# Redesigning a nanobody against bacterial Ribonuclease 3

The target is bacterial Ribonuclease 3, an enzyme that cuts double-stranded RNA; the sequence shown may be only part of it. The binder is a nanobody.

Target sequence: MGFAQKTLQITFNDIELLVTAFTHRSYLNEHRKSTSEHNERMEFLGDAVLELVVTEHLYLAYDEPEGVLTNWRSSMVRTESIGAAAQKLGFEEYLRLSRGEKRGSERARQQILANSFEAVTGAIYLDQGYVVSKKFIEDNILVNLAEVLKTGSWMDAKSRLQELSQSEENETPTYKVLEEDGPDHEKQFTVGVFIKNDLRGKGSGPSKQDAQQKAAEEALKKYD

Starting nanobody, the first template: QVQLVESGGGLAQAGGSLRLSCAASGRTSDIVAYAWFRQPPGKEREFVAAGFESSGETYYADSVKGRFTISRDNAKNTVYLQMNSLKPEDTAVYYCAAQASDEGDPADLDIYWGQGTQVTVSS

Structure prediction before any mutation:
Amino acid sequence: MGFAQKTLQITFNDIELLVTAFTHRSYLNEHRKSTSEHNERMEFLGDAVLELVVTEHLYLAYDEPEGVLTNWRSSMVRTESIGAAAQKLGFEEYLRLSRGEKRGSERARQQILANSFEAVTGAIYLDQGYVVSKKFIEDNILVNLAEVLKTGSWMDAKSRLQELSQSEENETPTYKVLEEDGPDHEKQFTVGVFIKNDLRGKGSGPSKQDAQQKAAEEALKKYD
Amino acid sequence: QVQLVESGGGLAQAGGSLRLSCAASGRTSDIVAYAWFRQPPGKEREFVAAGFESSGETYYADSVKGRFTISRDNAKNTVYLQMNSLKPEDTAVYYCAAQASDEGDPADLDIYWGQGTQVTVSS
Repeated sequence: MGFAQKTLQITFNDIELLVTAFTHRSYLNEHRKSTSEHNERMEFLGDAVLELVVTEHLYLAYDEPEGVLTNWRSSMVRTESIGAAAQKLGFEEYLRLSRGEKRGSERARQQILANSFEAVTGAIYLDQGYVVSKKFIEDNILVNLAEVLKTGSWMDAKSRLQELSQSEENETPTYKVLEEDGPDHEKQFTVGVFIKNDLRGKGSGPSKQDAQQKAAEEALKKYD
Repeated sequence: QVQLVESGGGLAQAGGSLRLSCAASGRTSDIVAYAWFRQPPGKEREFVAAGFESSGETYYADSVKGRFTISRDNAKNTVYLQMNSLKPEDTAVYYCAAQASDEGDPADLDIYWGQGTQVTVSS
């Protein structure tokens, strides 16, 4: 973990937080004598810190309506984006995984990397506080906002699905909330996307728009 | 519902100019953003430019920045794409898009697309 601290440019007061952040559940299944915890609770905390920092930045820096800012946030904090940030930081070298998980697909690896980014964010928050966490997120996530804006990625999955459904089926997708769970401050939405009343995909997220993007991503897979 | 109709496409010479128009109708007061996308021959649709209603801010793909300008005529509910210094690589079907707030939930955005207009740039 000494190399991980040098990569992050952060000296932890409690290095075991960083060890936990890199510990996948599969590692503990193969190392039953380990006293380490897996990273899932730390990921839970880190997700909230990440959302807060990105939301705060958008609120303070941009004069756009909530729906626009929600779309921009989704583009920066989705699995693909935070997984890519973790990969750029070299987190793959520090992951504690089972042998089976080390040989997993690229998609499975992206998810593990994204989860570890959130867990490391949680570890930084617990050990160093909000200000250091904010700097970490600014340097590794918020730097991507300019690219998000000039590539139009804030419109990617929903707009691509609408294009395909109109061109291939002469239909327009519709989105319906299928389920709302959790307390008001941690609301979780499940959304279905329908083309001619046929359910084509489902997605979940902390906002209707995030869930819609994920539903659209699933539906796009059915076109190839 | 919002409807979008593009016009102004056609044939141009390299180095020339065209101006695309996108007329919006229906519930246009709910529109928060306009965008142009294009689909070059044999490629996937790609982003060109966007403009945001509230801020007036505009954003451009690197390939068109400095050559293309998105603008809006609020009185006519029409958005424009002024395309200058055209290149053969700009040949594509150009699509207008708009994001609009859902009637029941302003945080919930719907996207609407036009039918597309062909732009052909010969060398």

Residues are numbered sequentially along each chain shown, not by an antibody scheme. Structures here are computed, and so is every verdict on whether a mutation helps, hurts or leaves binding unchanged; nothing is measured.

The target site combines helices and loops. Its greasy patch includes V68, W72, L149, W154 and M155. Around it lie acidic residues such as E64, D156 and E217, and basic ones such as K150 and K214. In the starting model, the nanobody's F52 sits among E64, V68, W72 and W154, while its Y59 covers L149. From CDR3, L109 reaches G67 and V68, and Q99, A35 and I111 all meet M155. D62 forms a salt bridge with K150.

## 1. Y59I and D108Y

Problem: Y59 is in CDR2 and D108 in CDR3. What happens when the first becomes isoleucine and the second tyrosine?

Solution: The variant is far inferior by the score, so the template stays. I59 still touches the target's L149, and position 108 has no steady target contact before or after. The binder's pose shifts, and D62 no longer lies against K150. The surviving contact at L149 does not explain so large a drop, and the two mutations cannot be separated.

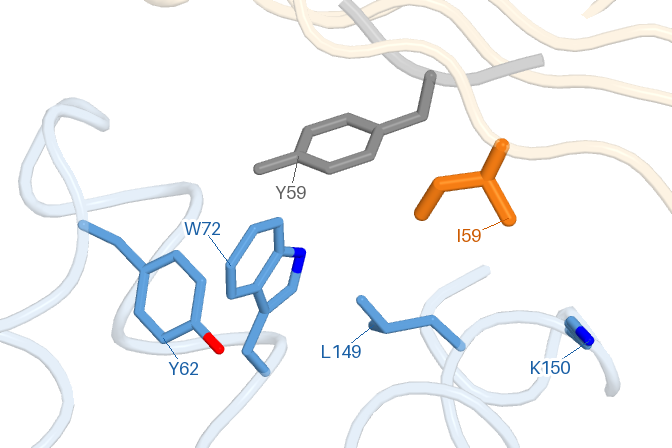
Close-up of Y59I, with the old side chain gray, the new one orange and target residues Y62, W72, L149 and K150 blue. In every panel, a dashed line is a polar contact in that particular model; the text goes by what most predictions agree on, which may be fewer bonds.

## 2. F52W

Problem: F52 is in CDR2. Does tryptophan, a larger aromatic, serve there?

Solution: This mutation is predicted to impair binding severely, and F52 is kept. In the template F52 touches the target's E64, V68, W72 and W154. The model does not place W52 reliably, so its new contacts cannot be read. The extra bulk may not fit this version of the interface.

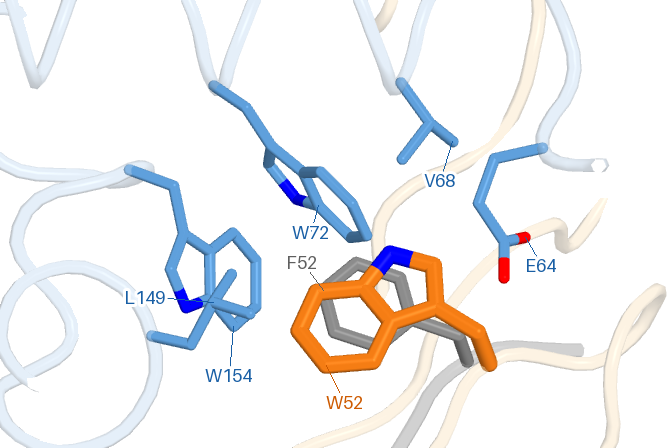
Close-up of F52W beside target residues E64, V68, W72, L149 and W154.

## 3. F52W and L109P

Problem: The template still has F52 in CDR2 and L109 in CDR3. How does F52W fare when L109P accompanies it?

Solution: Together they are computed to be highly unfavorable, and the template is unchanged. L109 starts out against G67 and V68 of the target, and F52 against the E64, V68, W72 and W154 cluster. Neither replacement has a trustworthy modelled position. Proline restricts the backbone, which may disturb CDR3, but the pair does not show how much each mutation contributes.

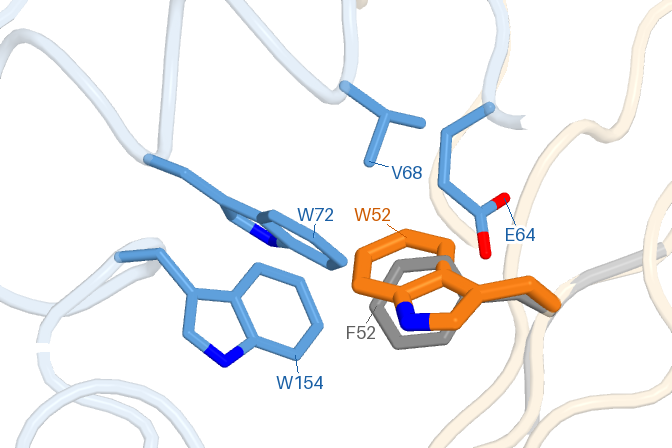
Close-up of F52W, the variant laid onto the earlier design's pose, with target residues E64, V68, W72 and W154.

## 4. F52I and S54I

Problem: Both positions are in CDR2. Can isoleucine replace an aromatic at 52 and a small polar residue at 54?

Solution: Predicted binding diminishes greatly, so neither mutation is carried forward. F52 has its broad contact with the target cluster, whereas S54 only grazes D63, E64 and P65. The variant's interface is too uncertain to compare directly. One plausible reason is that isoleucine lacks the aromatic ring that F52 offers to W72 and W154, though S54I may also contribute.

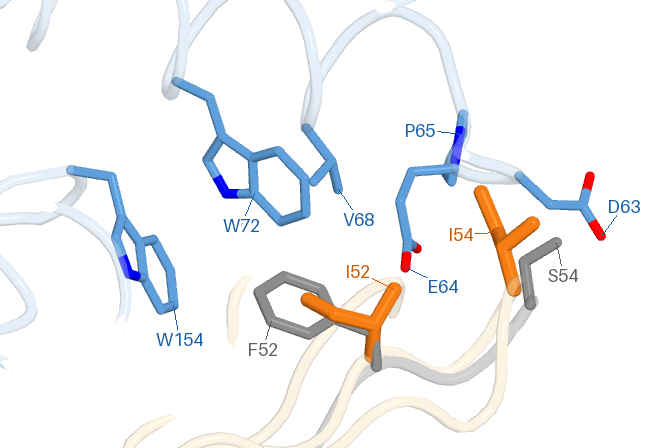
Close-up of F52I and S54I, the variant laid onto the earlier design's pose, near target residues D63, E64, P65, V68, W72 and W154.

## 5. L109I and I111Q

Problem: Both residues are in CDR3. What follows from reshaping the greasy side chain at 109 and placing a polar one at 111?

Solution: By the score, the variant is far inferior to the template, which remains in use. I109 keeps its contact with the target's G67 but not the one with V68. Q111 still meets M155, as I111 does. The pose shifts, and the binder's A35 loses M155. These lost contacts may contribute, but they do not reveal which mutation matters more.

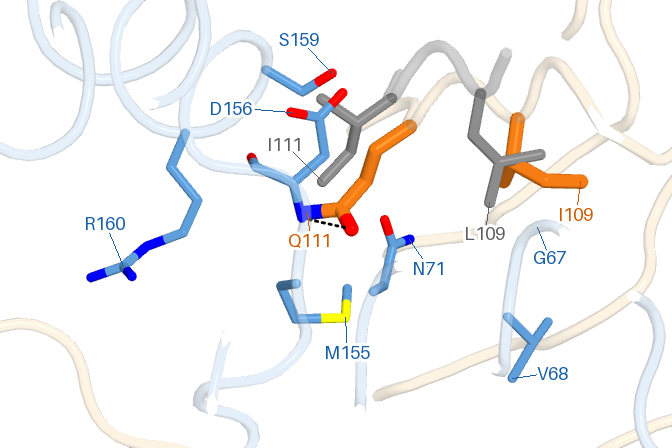
Close-up of L109I and I111Q, with target residues G67, V68, N71, M155, D156, S159 and R160.

## 6. Q99I and A107L

Problem: These CDR3 mutations exchange a polar glutamine for isoleucine and a small alanine for leucine. Is more greasy surface useful here?

Solution: The pair is predicted to impair binding by a wide margin, and the template stays. Q99 begins against the target's W154 and M155, and A107 against E66. Neither new side chain is placed dependably. Isoleucine cannot offer glutamine's hydrogen-bonding ability, a possible cost at 99, but the effect of A107L is not isolated.

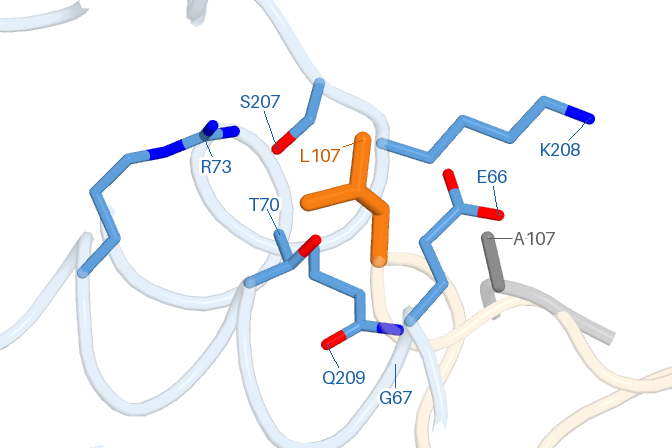
Close-up of A107L, the variant laid onto the earlier design's pose, with target residues E66, G67, T70, R73, S207, K208 and Q209.

## 7. D108E and I111T

Problem: In CDR3, D108E lengthens an acidic side chain, while I111T exchanges a greasy one for a small polar one. How does the pair compare with the template?

Solution: It is superior by the score and becomes the new template, carrying E108 and T111. Position 108 still has no steady target contact. At 111, contact moves from the target's M155 to Q213. Elsewhere, the binder's F37 gains G152, Y59 gains A146, and R45 forms a salt bridge with D156, while D62 loses its packing against K150. The new pairing of opposite charges may help, but credit cannot be divided between the two mutations.

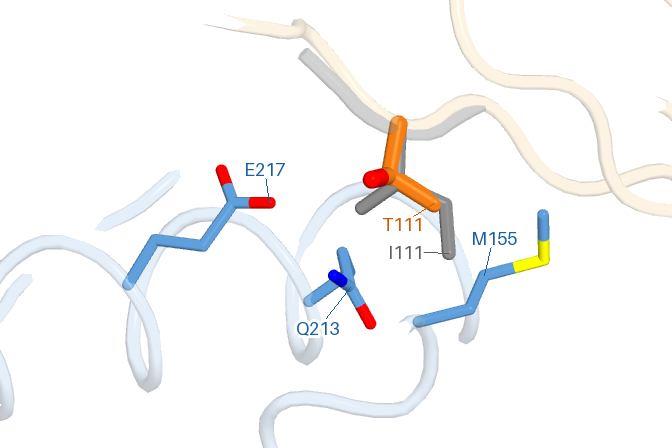
Close-up of I111T, the old binder laid onto the new pose, with target residues M155, Q213 and E217.

## 8. D102P

Problem: D102 is another CDR3 residue. Does replacing its charge with a rigid proline matter?

Solution: Predicted binding is essentially unchanged, and D102 is retained. Neither D102 nor P102 has a steady contact with the target, which is consistent with the neutral result.

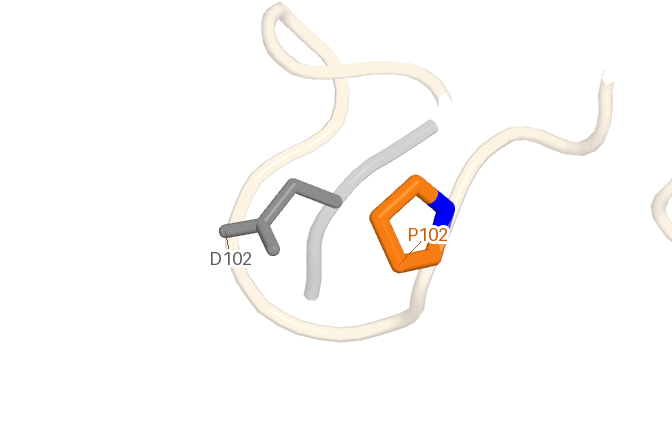
Close-up of D102P; no target residue is close enough to be drawn.

## 9. Y59G and L109F

Problem: Y59G strips a side chain from CDR2, while L109F puts an aromatic into CDR3. Can the interface accommodate both?

Solution: The combination is computed to be strongly unfavorable, so the template keeps Y59 and L109. There, Y59 covers the target's A146 and L149, and L109 meets G67 and N71. The variant's contacts are not reliably modelled. Glycine has no side chain with which to cover L149, a likely weakness, but L109F could share the blame.

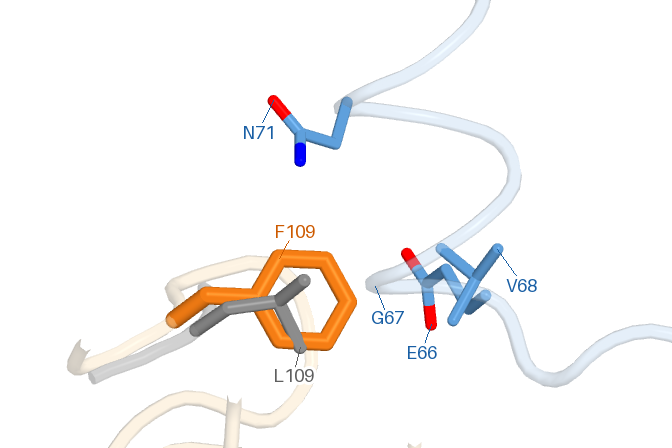
Close-up of L109F, the variant laid onto the earlier design's pose, with target residues E66, G67, V68 and N71.

## 10. Y59L

Problem: Leucine now replaces the CDR2 tyrosine at 59, with no other mutation. Does it suit the site?

Solution: Yes: the mutation is predicted to improve binding, and L59 joins the template. The side chain keeps L149 of the target, gains K150 and gives up A146. The binder's E44 also gains a hydrogen bond to Q162. Leucine's nonpolar surface plausibly suits L149, although I59 kept that contact in a pair that failed, so greasiness alone is not enough.

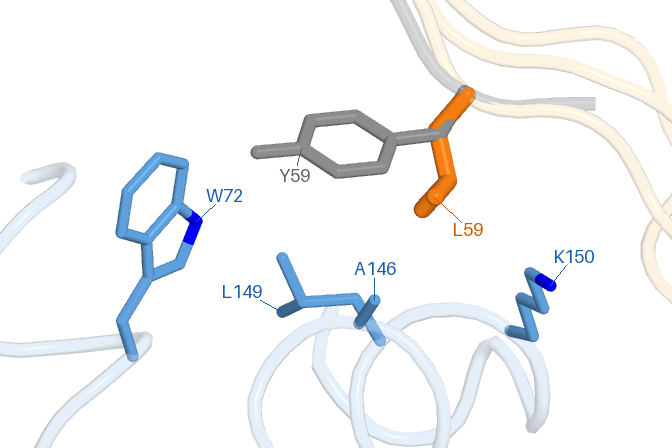
Close-up of Y59L beside target residues W72, A146, L149 and K150.

## 11. F52W and L109V

Problem: F52W returns, now in a template with L59, E108 and T111, and accompanied by the smaller CDR3 side chain of L109V. What does this background make of it?

Solution: The pair is predicted to boost binding, and both mutations enter the template. W52 keeps the target's E64, V68, W72 and W154 and adds L149. V109 holds G67 and N71 but releases V68, while the binder's E44 loses packing against Q162. Tryptophan's larger aromatic surface may account for the gain, but only in this context, and L109V's share is unknown.

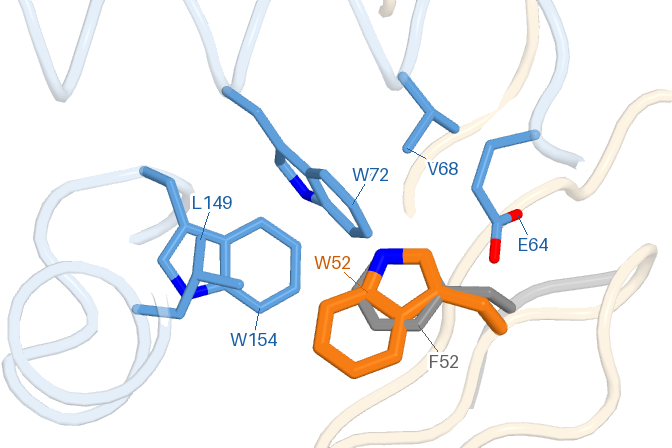
Close-up of F52W with target residues E64, V68, W72, L149 and W154.

## 12. S54Y and Q99V

Problem: S54Y enlarges a CDR2 side chain, and Q99V removes a polar group from CDR3. Can the template absorb both?

Solution: The variant is far inferior by the score, and S54 and Q99 stay. S54's side chain hydrogen-bonds to the backbone of the target's D63; Y54 instead touches P65. V99 still meets W154 and M155 but lacks Q99's hydrogen bonds to N71 and to the backbone of W154. Binder residues A33 and A50 also lose W154, and E44 loses its hydrogen bond to Q162. Lost polar contacts are a reasonable explanation, shared between the two mutations.

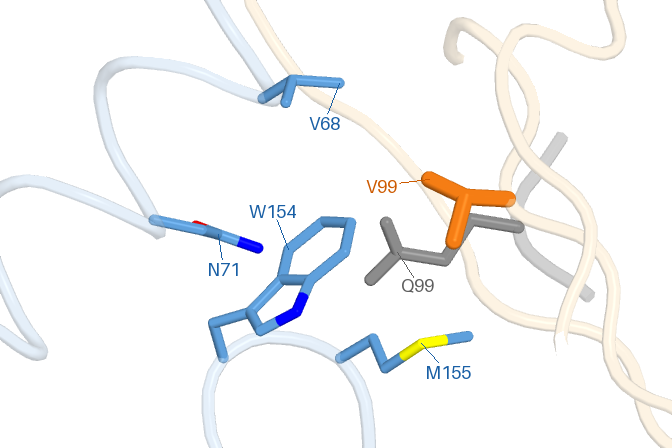
Close-up of Q99V with target residues V68, N71, W154 and M155.

## 13. E108D

Problem: E108D restores the shorter acidic side chain in CDR3. Does the length matter?

Solution: The score is about level, so E108 remains. Either side chain only brushes the target's G67. The charge is also the same, so a neutral result is unsurprising.

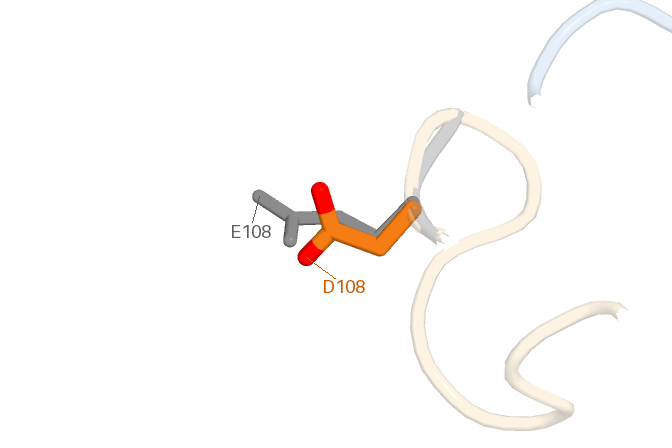
Close-up of E108D; no target residue is close enough to be drawn.

## 14. Q99M

Problem: Here Q99 alone changes, to the flexible, largely nonpolar methionine. Is contact with the greasy patch sufficient at this CDR3 position?

Solution: It appears not: predicted binding falls sharply, and Q99 is retained. M99 still lies against the target's W154 and M155, but the hydrogen bonds to N71 and to W154's backbone disappear. The binder's V109 also loses N71, and D110 comes near the like-charged E217. Because this mutation stands alone, it supports the inference that Q99's polar group matters.

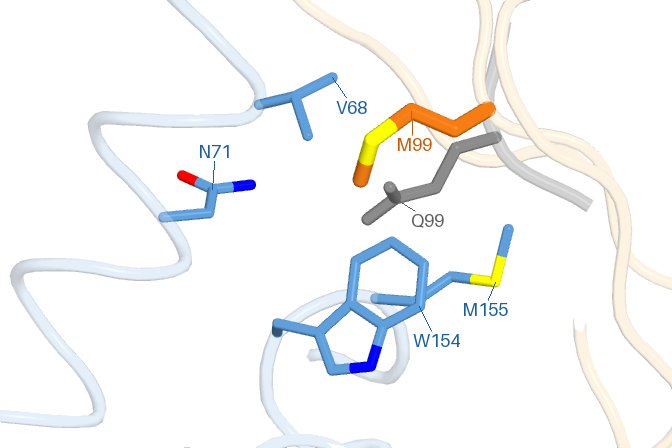
Close-up of Q99M with target residues V68, N71, W154 and M155.

## 15. D110W and Y112A

Problem: These neighboring CDR3 mutations replace an acid with a bulky aromatic and an aromatic with a small alanine. What is the combined effect?

Solution: The pair is computed to be very unfavorable, leaving the template as it was. D110 forms a salt bridge with the target's K214, while Y112 makes only slight contact with D210. The new side chains have no dependable placement. Tryptophan carries no charge to pair with K214, a probable cost, but Y112A is not tested separately.

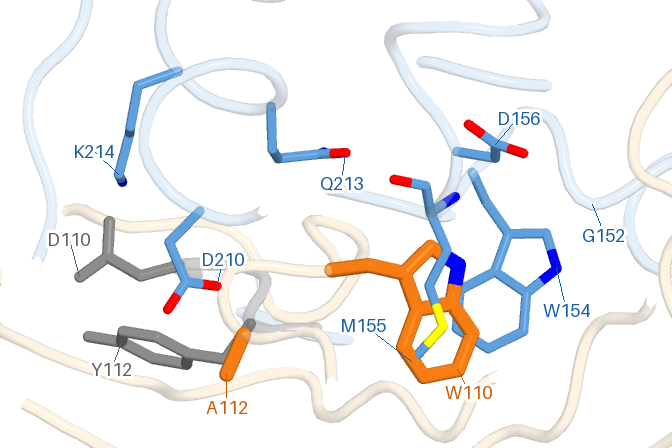
Close-up of D110W and Y112A, the variant laid onto the earlier design's pose, with target residues G152, W154, M155, D156, D210, Q213 and K214.

## 16. A35Y and S54T

Problem: A35Y puts a large aromatic in CDR1, while S54T makes a modest change in CDR2. Is there room for them?

Solution: The variant is predicted to impair binding greatly, and neither mutation is kept. A35 touches the target's M155, and S54 hydrogen-bonds to D63's backbone. The variant's contacts cannot be read with confidence. Threonine retains a hydroxyl, so tyrosine's added bulk is the more obvious suspect, but the pair does not prove it.

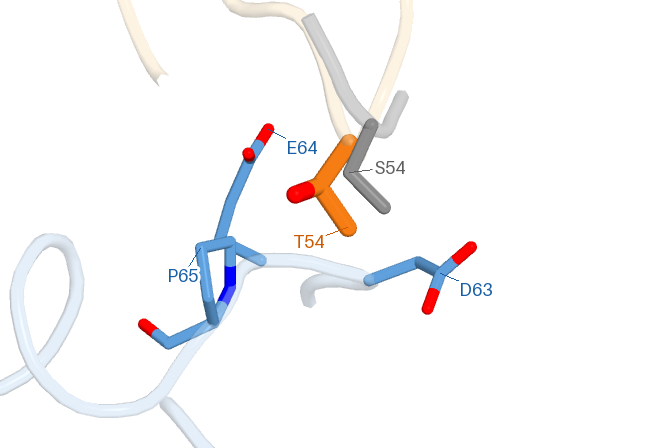
Close-up of S54T, the variant laid onto the earlier design's pose, with target residues D63, E64 and P65.

## The final design

The last template is the overall best and is far superior to the start by the score. It carries F52W, Y59L, D108E, L109V and I111T, and its interface is modelled with confidence.

Final nanobody: QVQLVESGGGLAQAGGSLRLSCAASGRTSDIVAYAWFRQPPGKEREFVAAGWESSGETLYADSVKGRFTISRDNAKNTVYLQMNSLKPEDTAVYYCAAQASDEGDPAEVDTYWGQGTQVTVSS

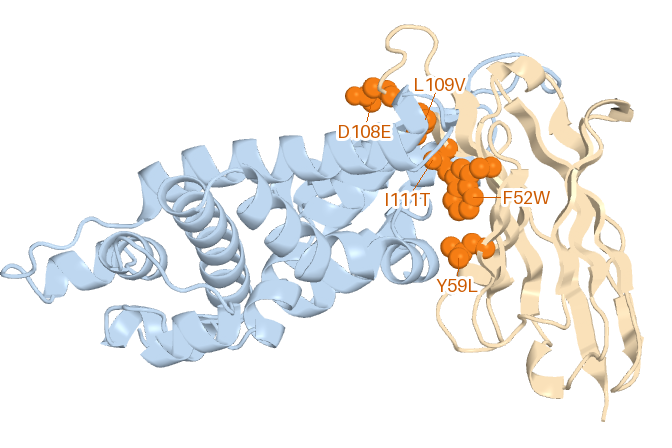
The whole final complex, target pale blue and binder pale orange, with side chains that differ from the start shown as orange spheres.

## What this target wants from a binder

The predictions favor a broad aromatic at binder position 52, facing V68, W72, L149 and W154. Tryptophan works there only in the later background, alongside L109V; it fails in the starting one. Position 59 favors leucine against L149 and K150, while the pairs containing isoleucine or glycine fare badly.

Position 99 has the clearest polar requirement: keep glutamine, which contacts W154 and M155 while hydrogen-bonding to N71 and W154's backbone. Valine, isoleucine and methionine all accompany large predicted losses, and methionine does so alone. At 54, the predictions favor keeping serine, with its hydrogen bond to D63's backbone, though every replacement was tested in a pair.

Charge should complement the target: R45 faces D156, D62 faces K150 and D110 faces K214. Keep 35 small beside M155, a cautious lesson from one pair. Valine at 109 and threonine at 111 belong to successful pairs, so their separate value is unsettled. Positions 102 and 108 offer little leverage in the single mutations tried. Above all, avoid trading polar contacts for grease, and retest a failed aromatic when its surroundings change.